# Supplementary Note: Side-Chain Replacements in a Nanobody Against a Bacteroidota Stress Responsive Protein

The target was a stress responsive protein from Bacteroidota.

Target sequence: MIRHIVMFKLKQEYSAEEKAKYAAEIKEKLVMLPAKIPVIKKYEVGLDVLQTDRSYDIVLIAEFEDIKALDKYTVHPDHQEAVVLIRKHRNEIAVLDYKF

Starting nanobody, numbered sequentially along the chain: EVQLQESGGGLVQAGGSLRLSCAASGSSFSGSVAGWYRQAPGKQREVVAVISSSGFTAYVDSVKGRFTISRDNAKNTVYLQMNSLKPEDTAVYYCNVEIFRRPGHEEWGKGTLVTVSS

Here is the predicted structure of the unmutated complex.
């Protein structure tokens, strides 16, 4: 199994209201993906609650059978639409992929 | 490995147009998400436009209706058509491509300068 973890920071110039709005839009787009992309085994999207200077804004935690399944997810058109929306609003991204 | 080469920058008067090109070499471009970013003096690099491999696009609000991102997957090229240019569009423009099979890993071009004079 592969666990895929991604965190995004939204643009620093966004107000708290703007960050909450765009984070919700991104979460809505992401949570629809498991129904459209069969290789997704588990999929969780979380919004940060502490909002410190070191906090990211959004986390995605997903599970795939193997790297081949992760590759199918990566290139999937519905996933790429979410990526386009995320890239419009994010300032930073961090990624970790590990076997378990 | 993907190498990116921008072209088409220059000096243009306000209200004018430019077309930027970014040619990708090496690895396949056609399955990747691509974008244009810009960095004005003293500011952080910001997104301008993003395009998926199938042509789904998004734009920052300040360029919506004036700029058009497009791609030619057969030529491994992404374009930015910039119309109705304003002095505030002056920046170094960078293309970027998400590395195939490495989500969140990106390659950046070296940038092309666009100067819009009033």
């Amino acid at each position: 199994m592969i666990r895929h973890i991604v965190m995004f920071k939204l643009k620093q110039e966004y107000s708290a209201e703007e960050k909450a709005k765009y984070a919700a839009e991104i979460k809505e787009k992401l949570v629809m993906l498991p129904a459209k992309i069969p290789v997704i085994k588990k999929y969780e999207v979380g919004l940060d609650v502490l909002q410190t200077d070191r906090s990211y804004d959004i986390v995605l935690i997903a599970e795939f059978e193997d790297i081949k399944a992760l590759d199918k997810y990566t290139v999937h058109p519905d996933h790429q639409e979410a990526v386009v929306l995320i890239r419009k609003h994010r300032n930073e991204i961090a990624v970790l992929d590990y076997k378990f | 490995e993907v190498q990116l080469q921008e072209s088409g920058g220059g000096l243009v008067q306000a209200g004018g147009s430019l077309r930027l090109s970014c040619a990708a070499s090496g690895s396949s471009f056609s399955g990747s998400v691509a974008g244009w970013y810009r960095q004005a003096p003293g500011k952080q690099r910001e997104v301008v436009a993003v395009i998926s491999s199938s042509g789904f696009t998004a734009y920052v609000d300040s360029v919506k209706g004036r700029f058009t991102i497009s791609r030619d997957n057969a030529k491994n090229t992404v374009y930015l058509q910039m119309n109705s240019l304003k002095p505030e569009d002056t920046a170094v423009y960078y293309c970027n491509v998400e590395i195939f099979r490495r989500p969140g890993h990106e390659e950046w071009g070296k940038g092309t300068l666009v100067t819009v004079s009033s």

Every structure and every outcome described here was computed; none was measured.

## CDR2 and CDR3 at the target surface

The first candidate combined three replacements: phenylalanine 56 to histidine and alanine 58 to tryptophan in CDR2, and proline 103 to tyrosine in CDR3. It strongly underperformed the starting design in silico, so the start remained the running best. There, the binder's Phe56 had rested on target Glu81 and Val84, Ala58 on target Lys88, and Pro103 on target His4 and Thr74. The model found no reliable placement for the new side chains. Bulk may have contributed, since tryptophan is far larger than alanine, but the three changes cannot be separated.

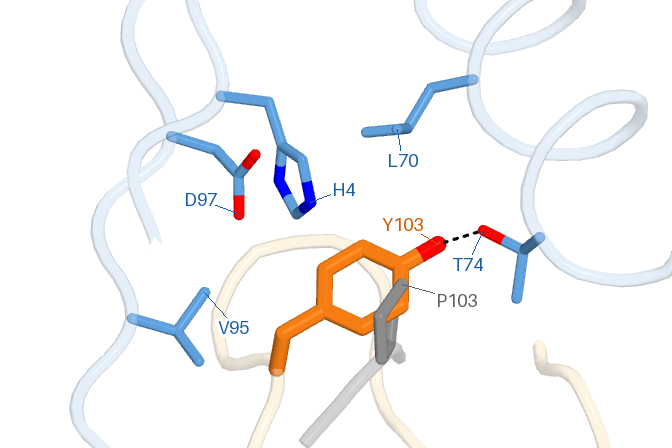
Close-up of proline 103 to tyrosine near target His4, Leu70, Thr74, Val95 and Asp97, with the old side chain gray, the new one orange and target residues blue. Dashes in these pictures mark polar contacts in a single prediction; the text goes by what most predictions agree on, which may be fewer bonds.

The second candidate carried one replacement in CDR3, phenylalanine 100 to methionine. It outperformed the start in silico and became the running best. Phe100 had lain against target Val75. Met100 kept that contact, added one with target Thr74, and made a hydrogen bond to Thr74 through its own backbone, while the binder's Arg101 lost its packing on target Asp71. A flexible, nonpolar side chain perhaps suited this patch better than a rigid ring.

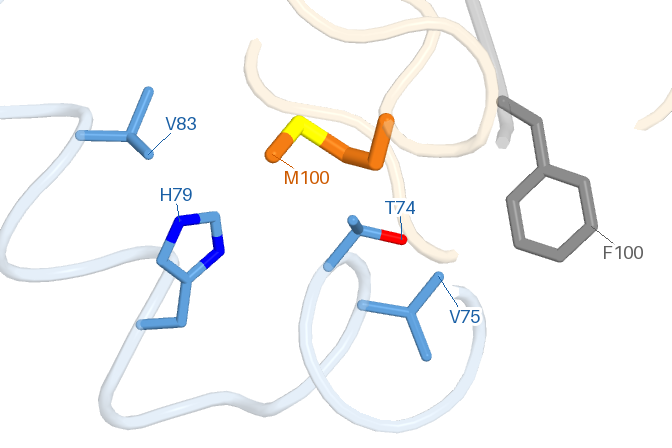
Phenylalanine 100 to methionine, with the old binder laid onto the new pose, near target Thr74, Val75, His79 and Val83.

The third candidate joined glycine 31 to methionine in CDR1 with glutamate 98 to tyrosine and arginine 101 to histidine in CDR3. By the model, it was far less likely to bind than the running best, which was retained. Gly31 had given a backbone hydrogen bond to target Gln80; Met31 held no lasting contact. Tyr98 exchanged a salt bridge with target Arg87 for packing on Val83 and Arg87 and a hydrogen bond to Gln80. Arg101 had only grazed target Asp71 and Thr74, whereas His101 lay against Val95. The whole binder also sat differently, so the loss of Glu98's charge is only one possible cause.

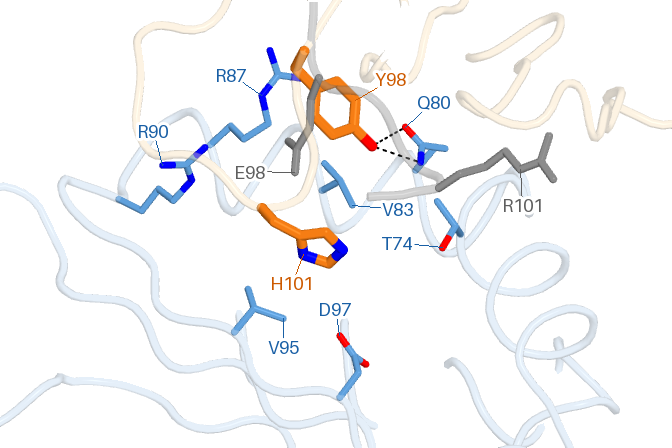
Glutamate 98 to tyrosine and arginine 101 to histidine, near target Thr74, Gln80, Val83, Arg87, Arg90, Val95 and Asp97.

## CDR1 and its neighbors

The next candidate brought together valine 33 to isoleucine in CDR1 and, in CDR2, isoleucine 51 to proline and tyrosine 59 to glutamine. The combination was predicted to be strongly deleterious, and the running best stood. Val33 had packed against target Gln80, Val83 and Arg87, Ile51 had made slight contact with Val84, and Tyr59 had offered a backbone hydrogen bond to Lys88. No trustworthy pose emerged for the replacements, and the earlier contacts do not show which one did the harm.

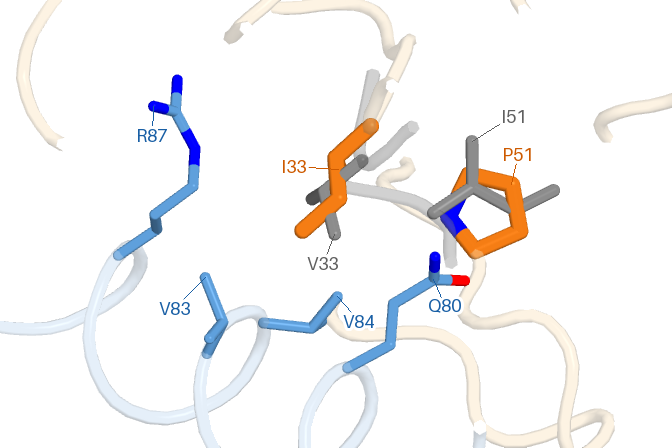
Valine 33 to isoleucine and isoleucine 51 to proline, near target Gln80, Val83, Val84 and Arg87.

A single CDR1 replacement followed, glycine 31 to threonine. It was predicted to be beneficial and was carried forward as the running best. The backbone hydrogen bond from position 31 to target Gln80 persisted, and the threonine side chain now rested on target Val75. The binder's Arg101 also regained packing on target Asp71. The likely gain was a small side chain where glycine had none.

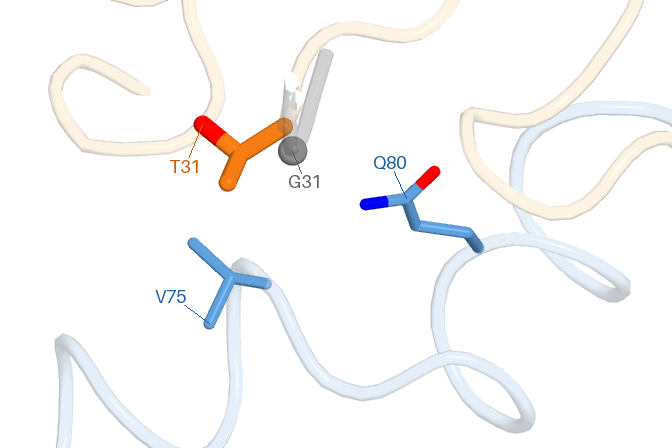
Glycine 31 to threonine, near target Val75 and Gln80.

Another candidate changed serine 32 to asparagine in CDR1, serine 52 to histidine in CDR2 and glutamate 106 to tryptophan in CDR3. In silico, it fell far short of the running best, which did not change. Ser32 had lightly touched target Gln80, Ser52 had packed on the same residue, and Glu106 had formed a salt bridge with target Arg90. The model could not place the new side chains with confidence. Tryptophan's lack of charge may have mattered, though this combination could not show it.

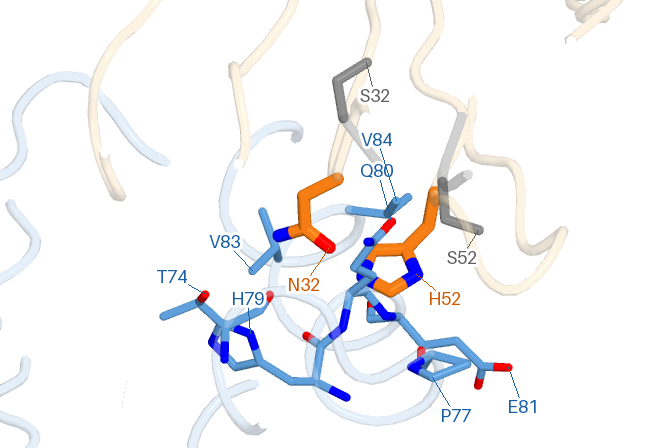
Serine 52 to histidine and serine 32 to asparagine, laid onto the earlier design's pose, near target Thr74, Pro77, His79, Gln80, Glu81, Val83 and Val84.

## Position 106 and the target arginines

Glutamate 106 to tryptophan was then tested alone. It was predicted to be strongly deleterious, leaving the running best in place. Trp106 packed on target Arg87 but gave up the salt bridge with Arg90. Elsewhere, the binder's Glu98 lost its own salt bridge with Arg90, Tyr37 a hydrogen bond to Arg87, and Arg101 its packing on Asp71. New contacts from Ala58 and Asp61 to target Lys88, and from Glu98 to Arg87, did not compensate. An uncharged ring probably served poorly beside two arginines.

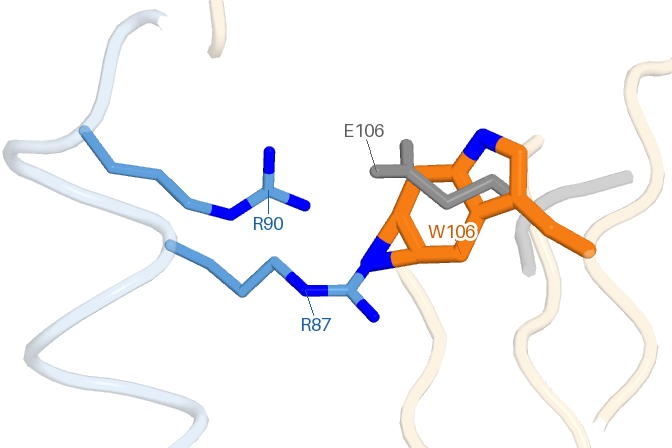
Glutamate 106 to tryptophan, near target Arg87 and Arg90.

The same position next received glutamate 106 to aspartate. This was predicted to be neutral, and the running best was kept. Asp106 formed its salt bridge with target Arg87 instead of Arg90. Binder residues Ala58 and Asp61 gained contacts with Lys88, and Glu98 packed on Arg87, but Glu98 lost its salt bridge with Arg90 and Met100 its packing on Val83. The retained negative charge plausibly explains the tolerance.

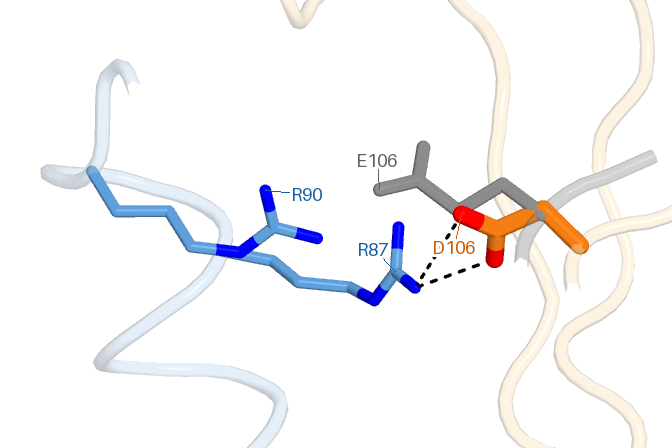
Glutamate 106 to aspartate, near target Arg87 and Arg90.

## Phenylalanine 56 and valine 33

The following candidate combined threonine 31 to serine in CDR1 with serine 53 to phenylalanine and phenylalanine 56 to tryptophan in CDR2. It was much less likely to bind, by the model, and the running best stayed. Ser31 still touched target Val75 but lost the backbone hydrogen bond to Gln80. Phe53 kept its backbone hydrogen bond to Gln80 but not the one made by the serine side chain. Trp56 still packed on Glu81 and Val84, reached Gln80 as well, and hydrogen-bonded to the backbone of Pro77. Lost polar contacts with Gln80 may have outweighed these additions.

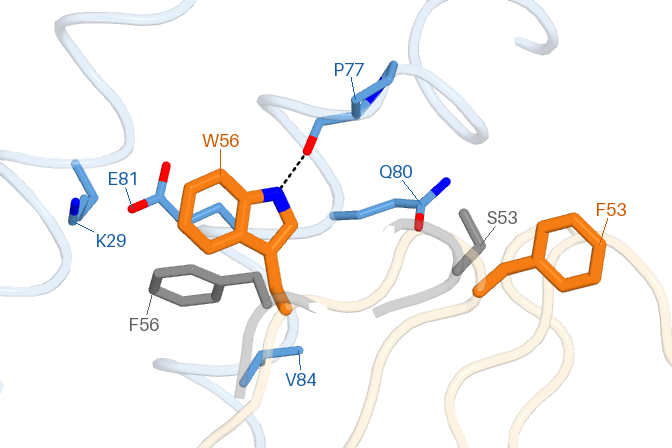
Phenylalanine 56 to tryptophan and serine 53 to phenylalanine, near target Lys29, Pro77, Gln80, Glu81 and Val84.

Phenylalanine 56 to valine came by itself. It underperformed by a wide margin in silico, so the running best held. Val56 touched the same target residues, Glu81 and Val84. The binder's Ser52 and Ser54 gained hydrogen bonds to Gln80, while Thr31 lost its backbone hydrogen bond there and Val33 its packing on Gln80 and Val83. Valine's smaller surface may have filled this site less well.

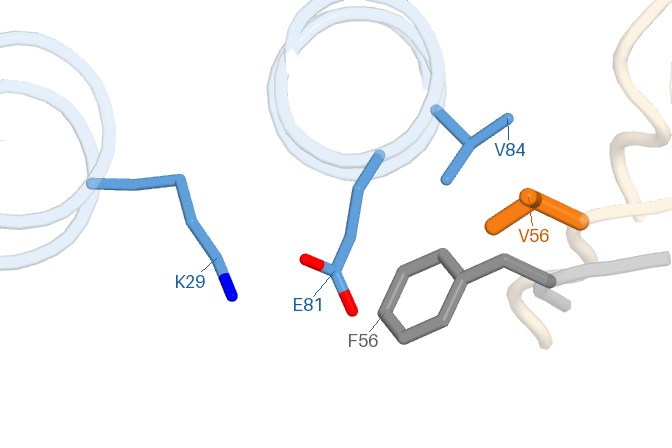
Phenylalanine 56 to valine, near target Lys29, Glu81 and Val84.

Valine 33 to isoleucine was also examined alone. The model predicted it to be strongly deleterious, and the running best was unchanged. Ile33 kept its contacts with target Gln80 and Val83 and added Val84 and Arg87; only the backbone hydrogen bond from the binder's Tyr59 to Lys88 disappeared. These contacts do not readily account for so large a drop, although isoleucine's extra bulk could have been unwelcome.

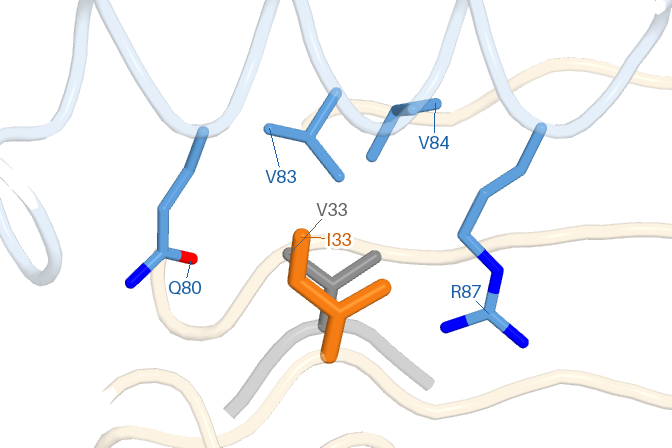
Valine 33 to isoleucine, near target Gln80, Val83, Val84 and Arg87.

Three replacements were then combined: phenylalanine 56 to asparagine, asparagine 96 to glutamate and arginine 101 to tyrosine. The candidate was far less likely to bind, by the model, and the running best remained. Phe56 had packed on target Glu81 and Val84, Asn96 had hydrogen-bonded to Arg87, and Arg101 had both packed on and formed a salt bridge with Asp71. The modelled pose was too uncertain to assign new contacts. Tyrosine's lack of positive charge may have cost the pairing with Asp71.

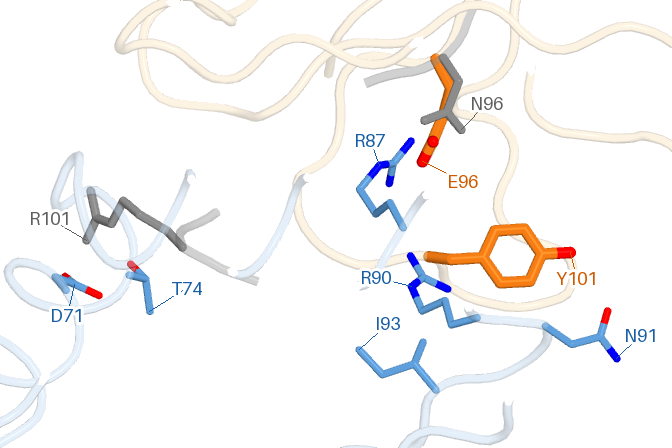
Arginine 101 to tyrosine and asparagine 96 to glutamate, laid onto the earlier design's pose, near target Asp71, Thr74, Arg87, Arg90, Asn91 and Ile93.

A further combination held valine 33 to isoleucine, alanine 58 to arginine and arginine 101 to lysine. It was predicted to be strongly deleterious and was not carried forward. Val33 had packed on target Gln80 and Val83, Ala58 had brushed Val84 and Lys88, and Arg101 had engaged Asp71. Again, no dependable placement was obtained. Arginine 58 would have brought positive charge near Lys88, a plausible but unisolated fault.

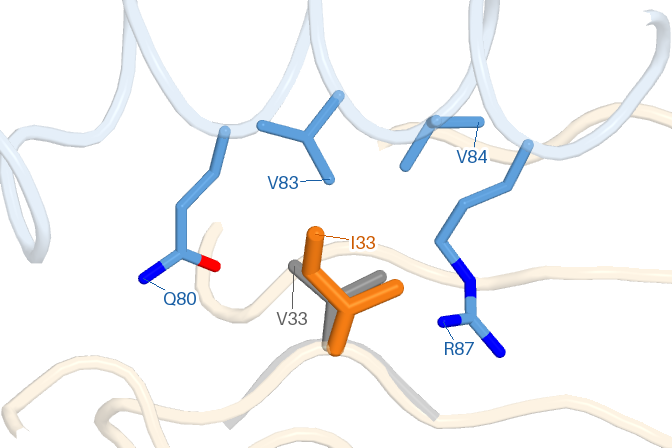
Valine 33 to isoleucine, laid onto the earlier design's pose, near target Gln80, Val83, Val84 and Arg87.

## The CDR3 loop

Proline 103 to leucine was tried singly. It was predicted to be neutral, and the running best was retained. Pro103 had rested on target His4 and Val95; Leu103 moved to Val6. The binder's Asp61 gained a salt bridge with Lys88, and Glu98 packed on Arg87. One nonpolar contact had apparently replaced another.

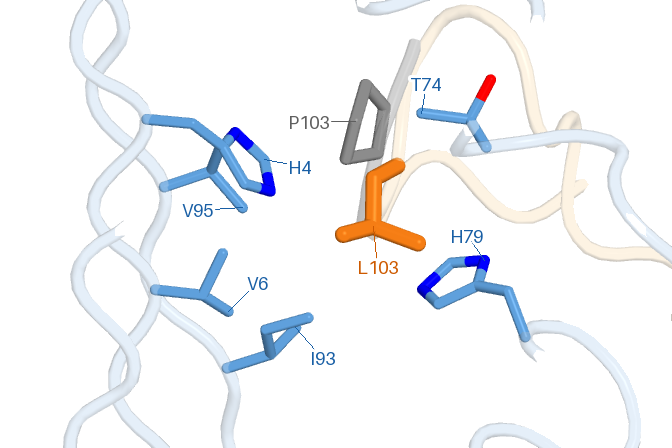
Proline 103 to leucine, near target His4, Val6, Thr74, His79, Ile93 and Val95.

The next candidate combined arginine 102 to proline, proline 103 to glycine and histidine 105 to threonine. It outperformed the running best in silico and took its place. Arg102 had no stable target contact, whereas Pro102 packed on Leu70 and Asp71. Gly103 lost the contacts with His4 and Val95, and position 105 touched nothing consistently before or after. Ala58 and Asp61 gained contacts with Lys88, but Thr31 and Met100 lost backbone hydrogen bonds, and Glu98 its salt bridge with Arg90. The new Pro102 contact may have helped, but the three effects were not separated.

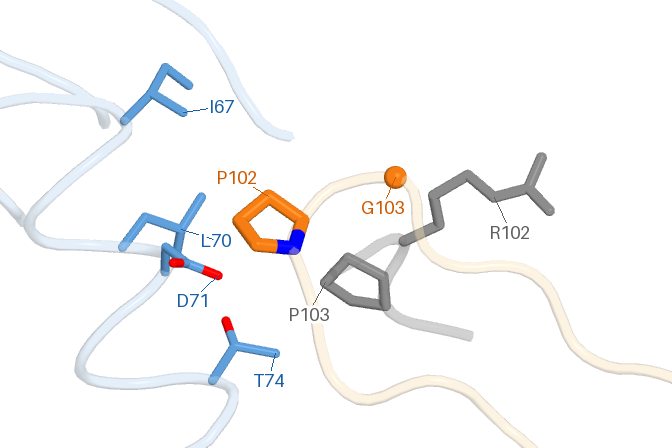
Arginine 102 to proline and proline 103 to glycine, with the old binder laid onto the new pose, near target Ile67, Leu70, Asp71 and Thr74.

Glutamate 98 to methionine, methionine 100 to leucine and arginine 101 to histidine formed another candidate. It was predicted to be strongly deleterious, and the running best was kept. Glu98 had paired with target Arg87, Met100 had packed on Thr74, Gln80 and Val83, and Arg101 had paired with Asp71. None of the replacements could be positioned reliably. Weakened charge pairing is a reasonable suspicion, not an isolated cause.

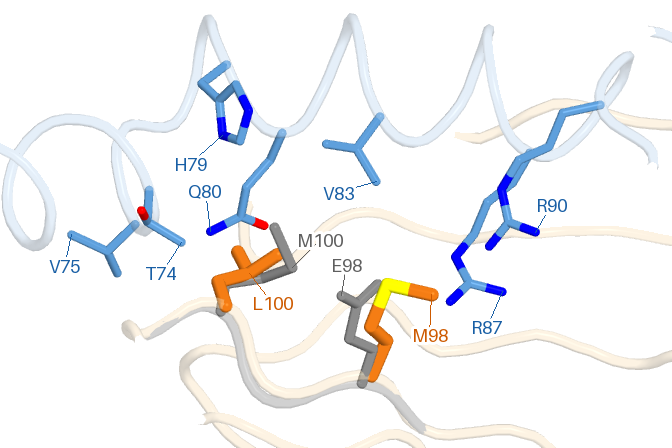
Methionine 100 to leucine and glutamate 98 to methionine, laid onto the earlier design's pose, near target Thr74, Val75, His79, Gln80, Val83, Arg87 and Arg90.

The overall best was therefore the candidate with Pro102, Gly103 and Thr105, which also carried Thr31 and Met100. It was predicted to be a far better binder than the start.

Best design: EVQLQESGGGLVQAGGSLRLSCAASGSSFSTSVAGWYRQAPGKQREVVAVISSSGFTAYVDSVKGRFTISRDNAKNTVYLQMNSLKPEDTAVYYCNVEIMRPGGTEEWGKGTLVTVSS

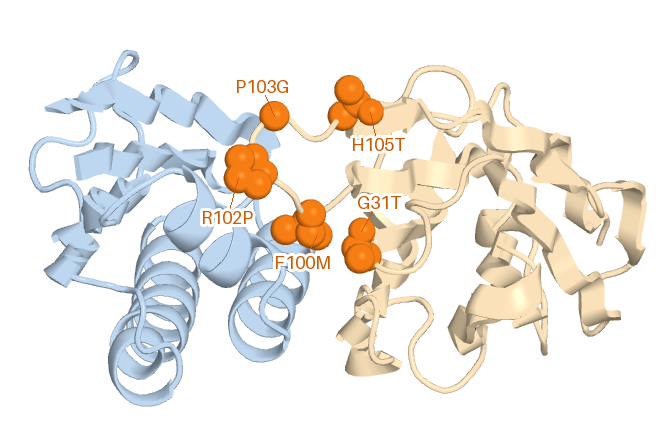
The whole complex, with the target pale blue, the binder pale orange and the side chains that differ from the start shown as orange spheres.

## What this target wants from a binder

The predictions favored a nonpolar center framed by charge. At position 56, they favored phenylalanine against target Glu81 and Val84: valine failed alone, and histidine, tryptophan and asparagine failed in combinations. At 33, valine was favored over the slightly larger isoleucine. Threonine was favored over glycine at 31, and methionine over phenylalanine at 100.

Around that center, position 106 called for an acid facing target Arg87 and Arg90; glutamate and aspartate were equivalent, and tryptophan was to be avoided. Glu98 facing Arg87, Arg101 facing Asp71 and Ser53 facing Gln80 also appeared worth keeping, but their replacements were tested only in combinations. Near Lys88, Asp61 offered a matching charge, and added positive charge looked risky.

Position 103 was more forgiving: leucine was neutral, and glycine appeared in a beneficial combination. Proline at 102 was promising for reaching Leu70 and Asp71, but its separate contribution remained unknown.